Q: An aspartate sits between a histidine and a leucine on one helix of the target, a cation transporter from Anaerovibrio, or possibly one domain of it. The binder is a nanobody, numbered sequentially along its chain.

Target: MKKNIKLDGLDCAVCAGKMEDGISKLEGVKSCKISYMSQRMIIDVEDGSYDTVMKSAKKIIHDLEPDVIING

Starting nanobody: QVQLVESGGGLVQTGDSLRLSCAASGRISHIDQMGWFRQAPGKERELVAAINSDGSITYYADFAKGRFTISRDNAKNMLYLRMSSLKPEDTAVYYCAAAYNLVITTSAEKYMYWGQGTQVTVSS

The two are predicted to dock like this:
Amino acid sequence: MKKNIKLDGLDCAVCAGKMEDGISKLEGVKSCKISYMSQRMIIDVEDGSYDTVMKSAKKIIHDLEPDVIING
Amino acid sequence: QVQLVESGGGLVQTGDSLRLSCAASGRISHIDQMGWFRQAPGKERELVAAINSDGSITYYADFAKGRFTISRDNAKNMLYLRMSSLKPEDTAVYYCAAAYNLVITTSAEKYMYWGQGTQVTVSS
């Protein structure tokens, strides 16, 4: 299951790279790409894993940039 | 960012006990899993023990069961490994690690943050 999610307030390109790397390590994530320029995360997750993955991804994003708003 | 710093390693004799400590700093309130891994010369890094966020669930590798105890003190942001009945085959660099997975994972590649390691050497 592939989702395109807006990350409002993403203002650090280095942090976006760290988010991408950390989220790619989560159980149930097939792939993760974060574009600083577009303010978007394209994430592909195993079927049935979306809610669990997004719970952990939110923690990673918040620990790196606490003001980012995740719309998905 | 999360920073992990291990301490308490050293040279000990067979049968001795040793307690390793790992100090965690940064935005650590969202960390779910912490664990200890070890790497002996010429070997791959292997799980020793893991513990979840509130300490209610622990996992031990077979070689650690009955000899090692993992614990964490969330008020002090510390992770501990108490090692007893140490053997020469326990000689390794011991690493503290942290992960965001909601369930305990034994796979090193799932851990996002790592310390620099502390050397434990057990002489015969």

What is the evidence here?

A: Every structure and outcome is a computed prediction, and none has been confirmed by experiment. Each mutant is compared with the incumbent, the best design so far. At first that is the starting nanobody, which has no reliably modelled position on the target.

Q: What does R27F do in the binder's CDR1?

A: Without a settled pose, Arg27 has no identifiable partner. The replacement is predicted to destabilize the complex. The Phe27 mutant is just as uncertainly placed, so no contact explains the loss.

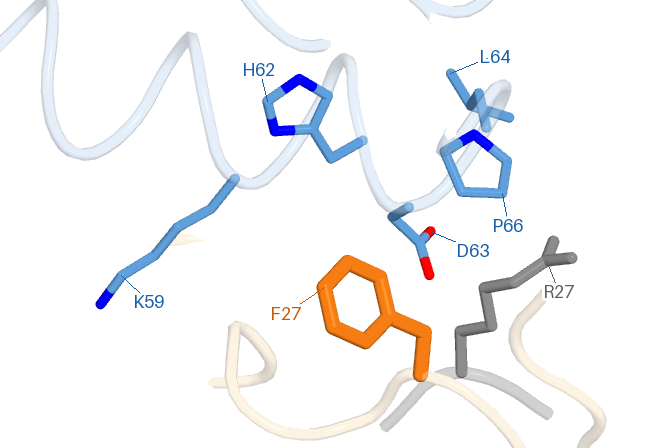
Close-up of R27F near target Lys59, His62, Asp63, Leu64 and Pro66, with the old side chain gray, the new one orange and target residues blue. Only one of the repeated predictions is pictured each time, with dashes for its possible hydrogen bonds; the discussion ignores those that don't recur across predictions.

Q: And M112I, in CDR3?

A: The contacts of Met112 are likewise unknown. Destabilization is predicted, and the branched isoleucine brings no dependable pose from which to infer a cause.

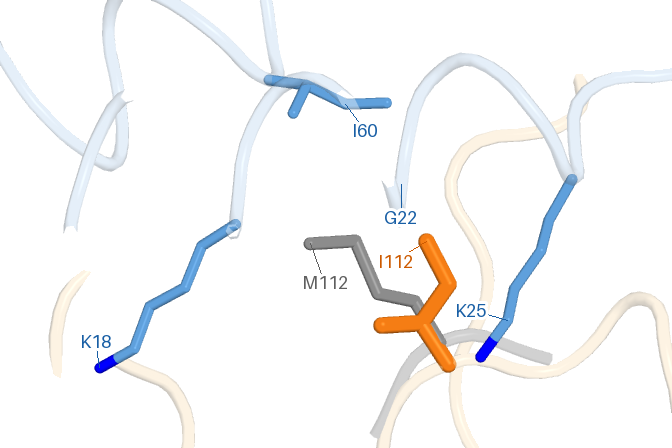
M112I beside target Lys18, Gly22, Lys25 and Ile60.

Q: What about D32L/Y100F, which removes a charge from CDR1 and a hydroxyl from CDR3?

A: Neither Asp32 nor Tyr100 has an assignable contact. Together the replacements are predicted to destabilize the complex. Docking remains unresolved, and their effects cannot be separated.

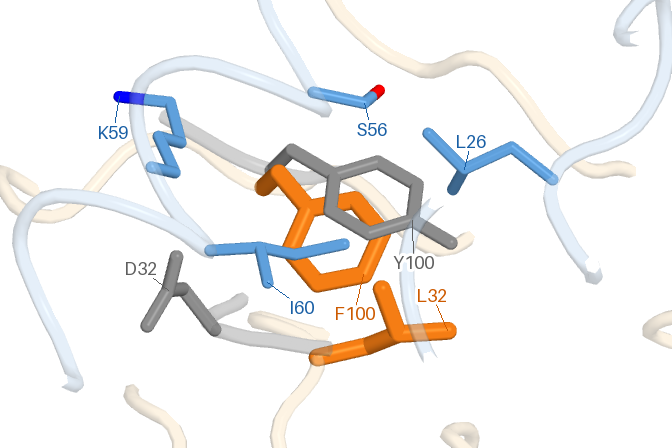
D32L/Y100F near target Leu26, Ser56, Lys59 and Ile60, with the old binder laid onto the new pose.

Q: How does the CDR3 charge reversal E109R fare?

A: What Glu109 touches is unclear. The complex is predicted to be less stable with arginine, again without a trustworthy structure to say why. The starting nanobody remains the incumbent.

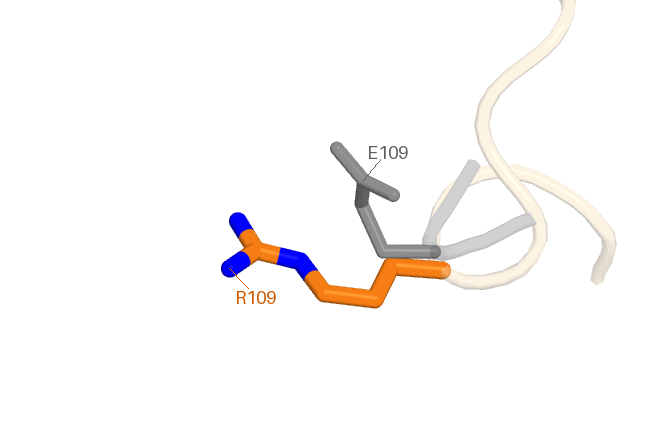
E109R, with no target residue near enough to draw.

Q: D32E/K110R keeps both charges. What happens?

A: Asp32 in CDR1 and Lys110 in CDR3 have no defined partners. The pair is predicted to stabilize the complex greatly and becomes the incumbent. A well-defined pose emerges: Glu32 forms a salt bridge with target Lys59, while Arg110 lies against target Glu27 and forms another. The longer side chains plausibly reach opposite charges on a helix and a loop, fixing the binder at separate points, though neither can be credited alone.

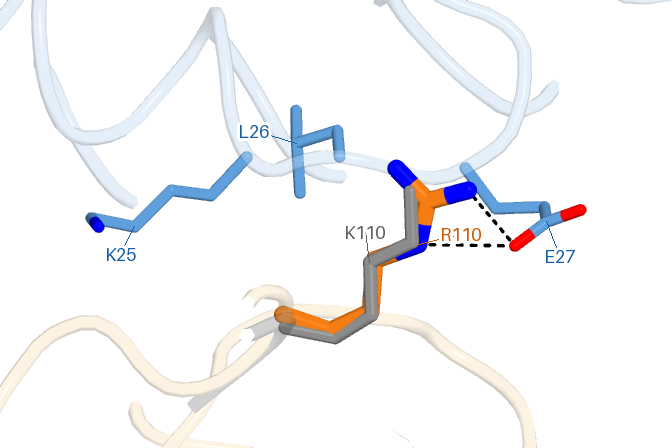
K110R beside target Lys25, Leu26 and Glu27.

Q: What does R27H do on this background?

A: The binder's Arg27 rests against target Asp63 and Pro66. Histidine is predicted to destabilize the complex severely, and the pose becomes uncertain. A shorter, mostly neutral ring probably cannot replace a flexible positive side chain beside an aspartate, which also fits the earlier phenylalanine result.

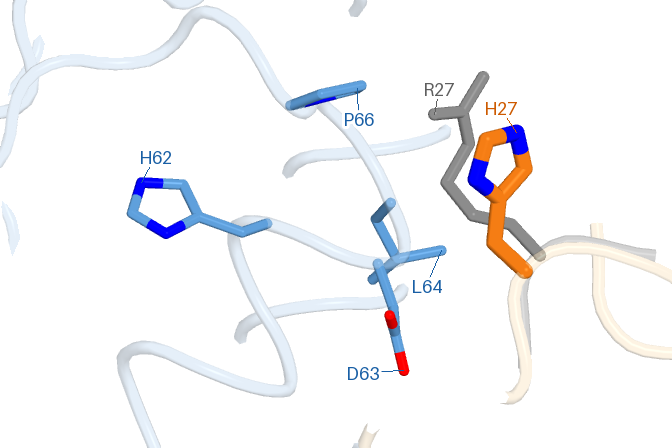
R27H near target His62, Asp63, Leu64 and Pro66.

Q: And I57T, in CDR2?

A: Ile57 makes no lasting contact with the target. Predicted stability is essentially unchanged, and the incumbent stays. Thr57 also stays clear of the interface, which likely explains the tolerance. A hydrogen bond from binder Ser29 to target Asp63 disappears without evident cost.

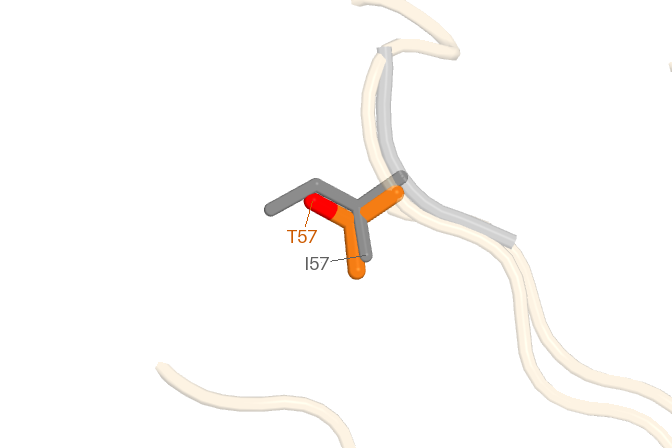
I57T, with no target residue within drawing range.

Q: What comes of Y111Q/M112V?

A: In CDR3, Tyr111 only grazes target Lys25, while Met112 nestles against target Gly22 and Ile60. Strong destabilization is predicted, and the binder no longer docks reliably. Valine may be too short to fill the space beside the glycine, and isoleucine also fared poorly here, but losing the tyrosine could contribute.

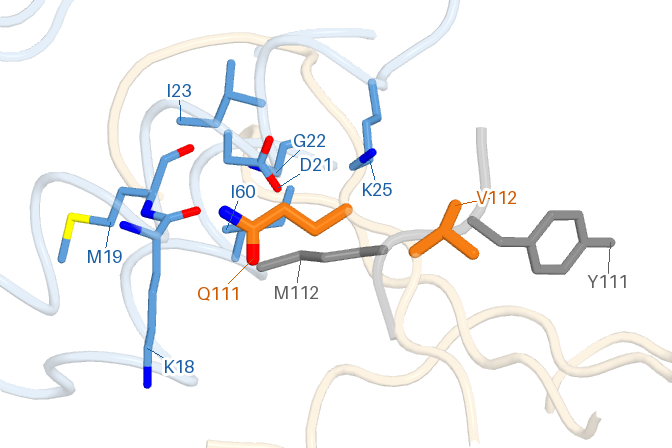
Y111Q/M112V laid onto the earlier design's pose, near target Lys18, Gly22, Lys25 and Ile60.

Q: What about R110N?

A: Arg110 supplies packing and a salt bridge at target Glu27. Asparagine is predicted to destabilize the complex sharply, leaving no clear pose. Short and neutral, it cannot make that bridge, which suggests Arg110 is an anchor in its own right.

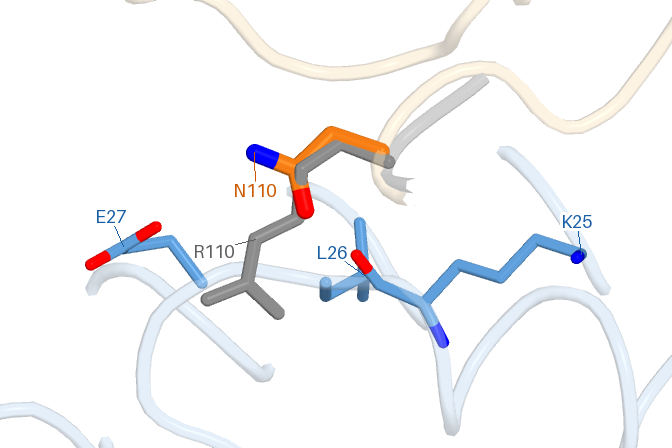
R110N laid onto the earlier design's pose, beside target Lys25, Leu26 and Glu27.

Q: How does I28L/Y100R turn out?

A: Binder Ile28 merely brushes target Asp63. Tyr100 lies against target Lys59, Ile60 and Asp63, hydrogen-bonds to that aspartate, and has a backbone-mediated hydrogen bond with target Ser56. This mutant is predicted to destabilize the complex heavily, and its placement is unresolved. Losing the ring and bringing positive charge near Lys59 is the likelier cause, although the replacements are not separated.

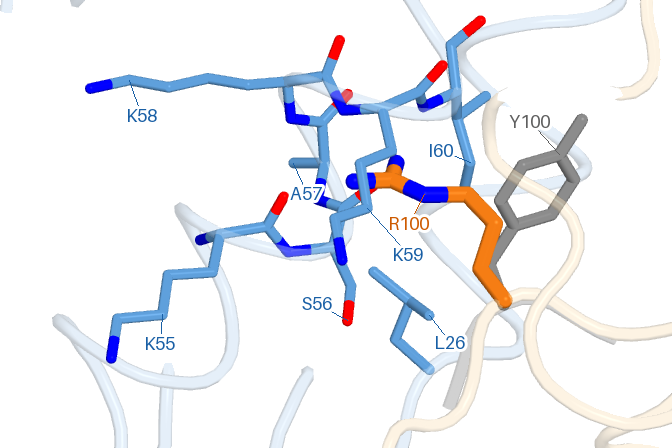
Y100R laid onto the earlier design's pose, near target Leu26, Ser56, Lys59 and Ile60.

Q: And E109Q?

A: Binder Glu109 has just a glancing contact with target Lys25. The replacement is predicted to leave stability about the same and is not kept. Gln109 touches the lysine equally lightly, so the negative charge seems to add little.

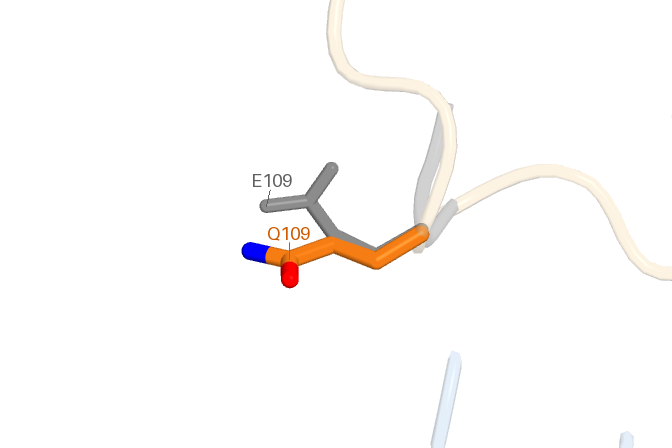
E109Q, with no target residue close enough to show.

Q: What does R110F do?

A: It replaces the arginine paired with target Glu27. The prediction is a large destabilization, with no dependable pose. Phenylalanine offers bulk but no charge, so, taken with asparagine, it suggests that the salt bridge matters more than filling space.

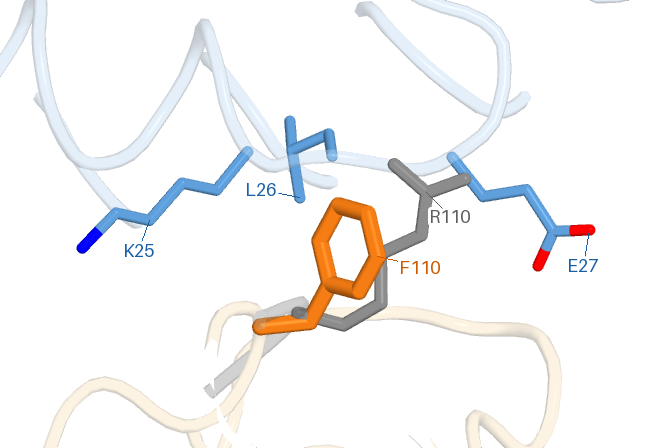
R110F next to target Lys25, Leu26 and Glu27.

Q: What about S29P, in CDR1?

A: Ser29 hydrogen-bonds to target Asp63. Proline is predicted to stabilize the complex, and this mutant becomes the incumbent. Pro29 packs against Asp63 instead, and binder Arg27 gains a hydrogen bond to the backbone of target His62. Proline restricts the backbone, so it may hold CDR1 in a shape that fits the end of this helix.

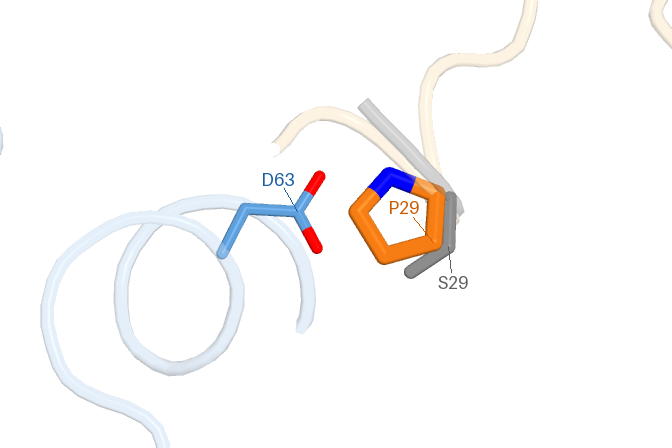
S29P beside target Asp63.

Q: And L102A, in CDR3?

A: Leu102 leans on target Lys55. Trimming it is predicted to stabilize the complex, and the replacement joins the incumbent. Ala102 only skims target Thr52 and Ser56. A small side chain perhaps lets CDR3 settle against this polar stretch of helix without crowding.

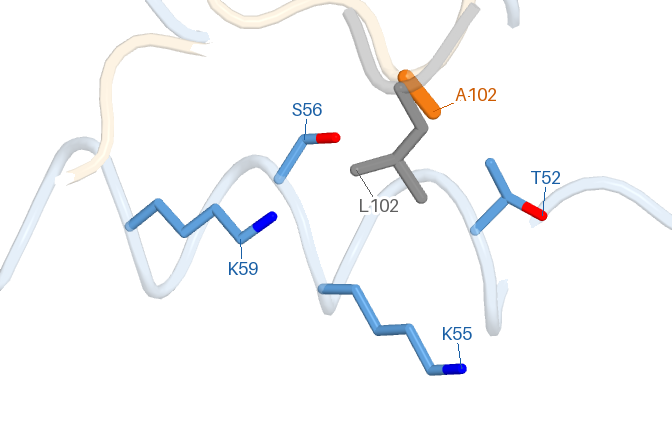
L102A near target Thr52, Lys55, Ser56 and Lys59.

Q: How does I31V/A102Y fare?

A: Binder Ile31 lightly touches target Asp63, as Ala102 does target Thr52 and Ser56. The pair is predicted to destabilize the complex substantially. Val31 has no persistent target contact, while Tyr102 presses against Thr52. Crowding at 102 would agree with the leucine result, but the valine may share responsibility.

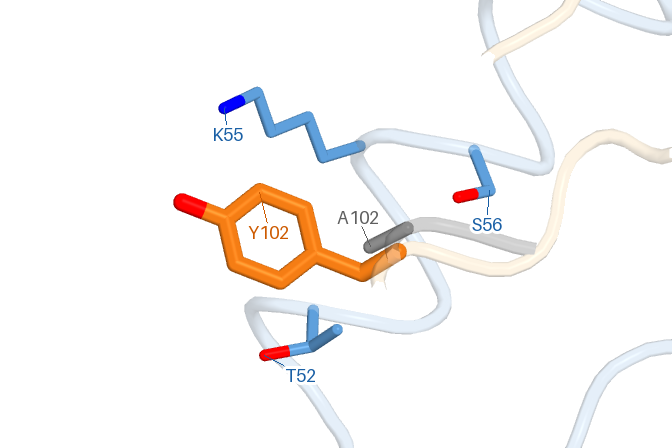
A102Y near target Thr52, Lys55 and Ser56.

Q: What does N101D do in CDR3?

A: Asn101 sits against target Leu26 and hydrogen-bonds to the backbone of target Glu27. A much less stable complex is predicted. Asp101 keeps both contacts but puts a negative charge close to Glu27. Since the shape hardly changes, repulsion is the likely reason.

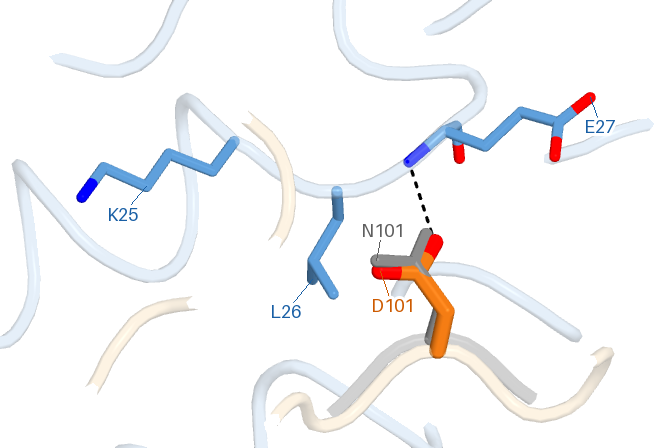
N101D beside target Lys25, Leu26 and Glu27.

Q: Which design is best overall?

A: The nanobody carrying S29P/D32E/L102A/K110R. It is predicted to form a far more stable complex than the start, with a confidently modelled interface.

Final sequence: QVQLVESGGGLVQTGDSLRLSCAASGRIPHIEQMGWFRQAPGKERELVAAINSDGSITYYADFAKGRFTISRDNAKNMLYLRMSSLKPEDTAVYYCAAAYNAVITTSAERYMYWGQGTQVTVSS

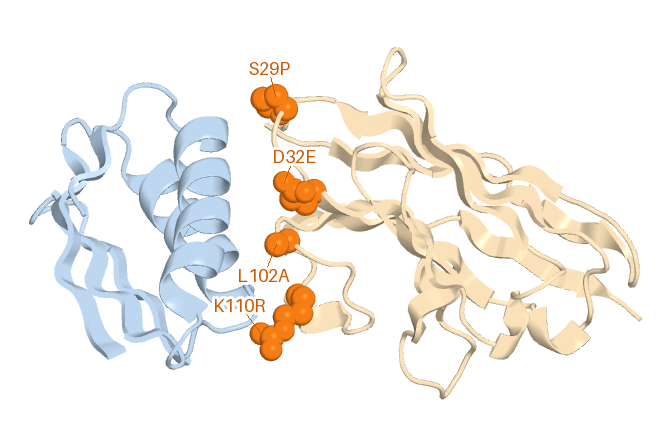
The whole final complex, with the target pale blue, the binder pale orange and side chains that differ from the start as orange spheres.

Q: What does this target want from a binder?

A: The predictions favor long, complementary charges: binder Glu32 for target Lys59, and binder Arg110 for target Glu27. Around target Asp63 they favor a CDR1 with Arg27, a rigid Pro29 and His30, which packs against Lys59 and Asp63 and hydrogen-bonds to the latter, though no mutant tests it.

In CDR3, they favor the ring and hydrogen bonding of Tyr100 along the target helix, a neutral Asn101 at the target's Leu26 and Glu27 loop, a small residue at 102, and a long, unbranched Met112 against target Gly22 and Ile60. Binder position 57 tolerates threonine, and 109 tolerates glutamine.

They disfavor rings at binder position 27, neutral residues at 110 and negative charge at 101. Less certainly, they also argue against arginine at 100, bulk at 102 and short, branched side chains at 112.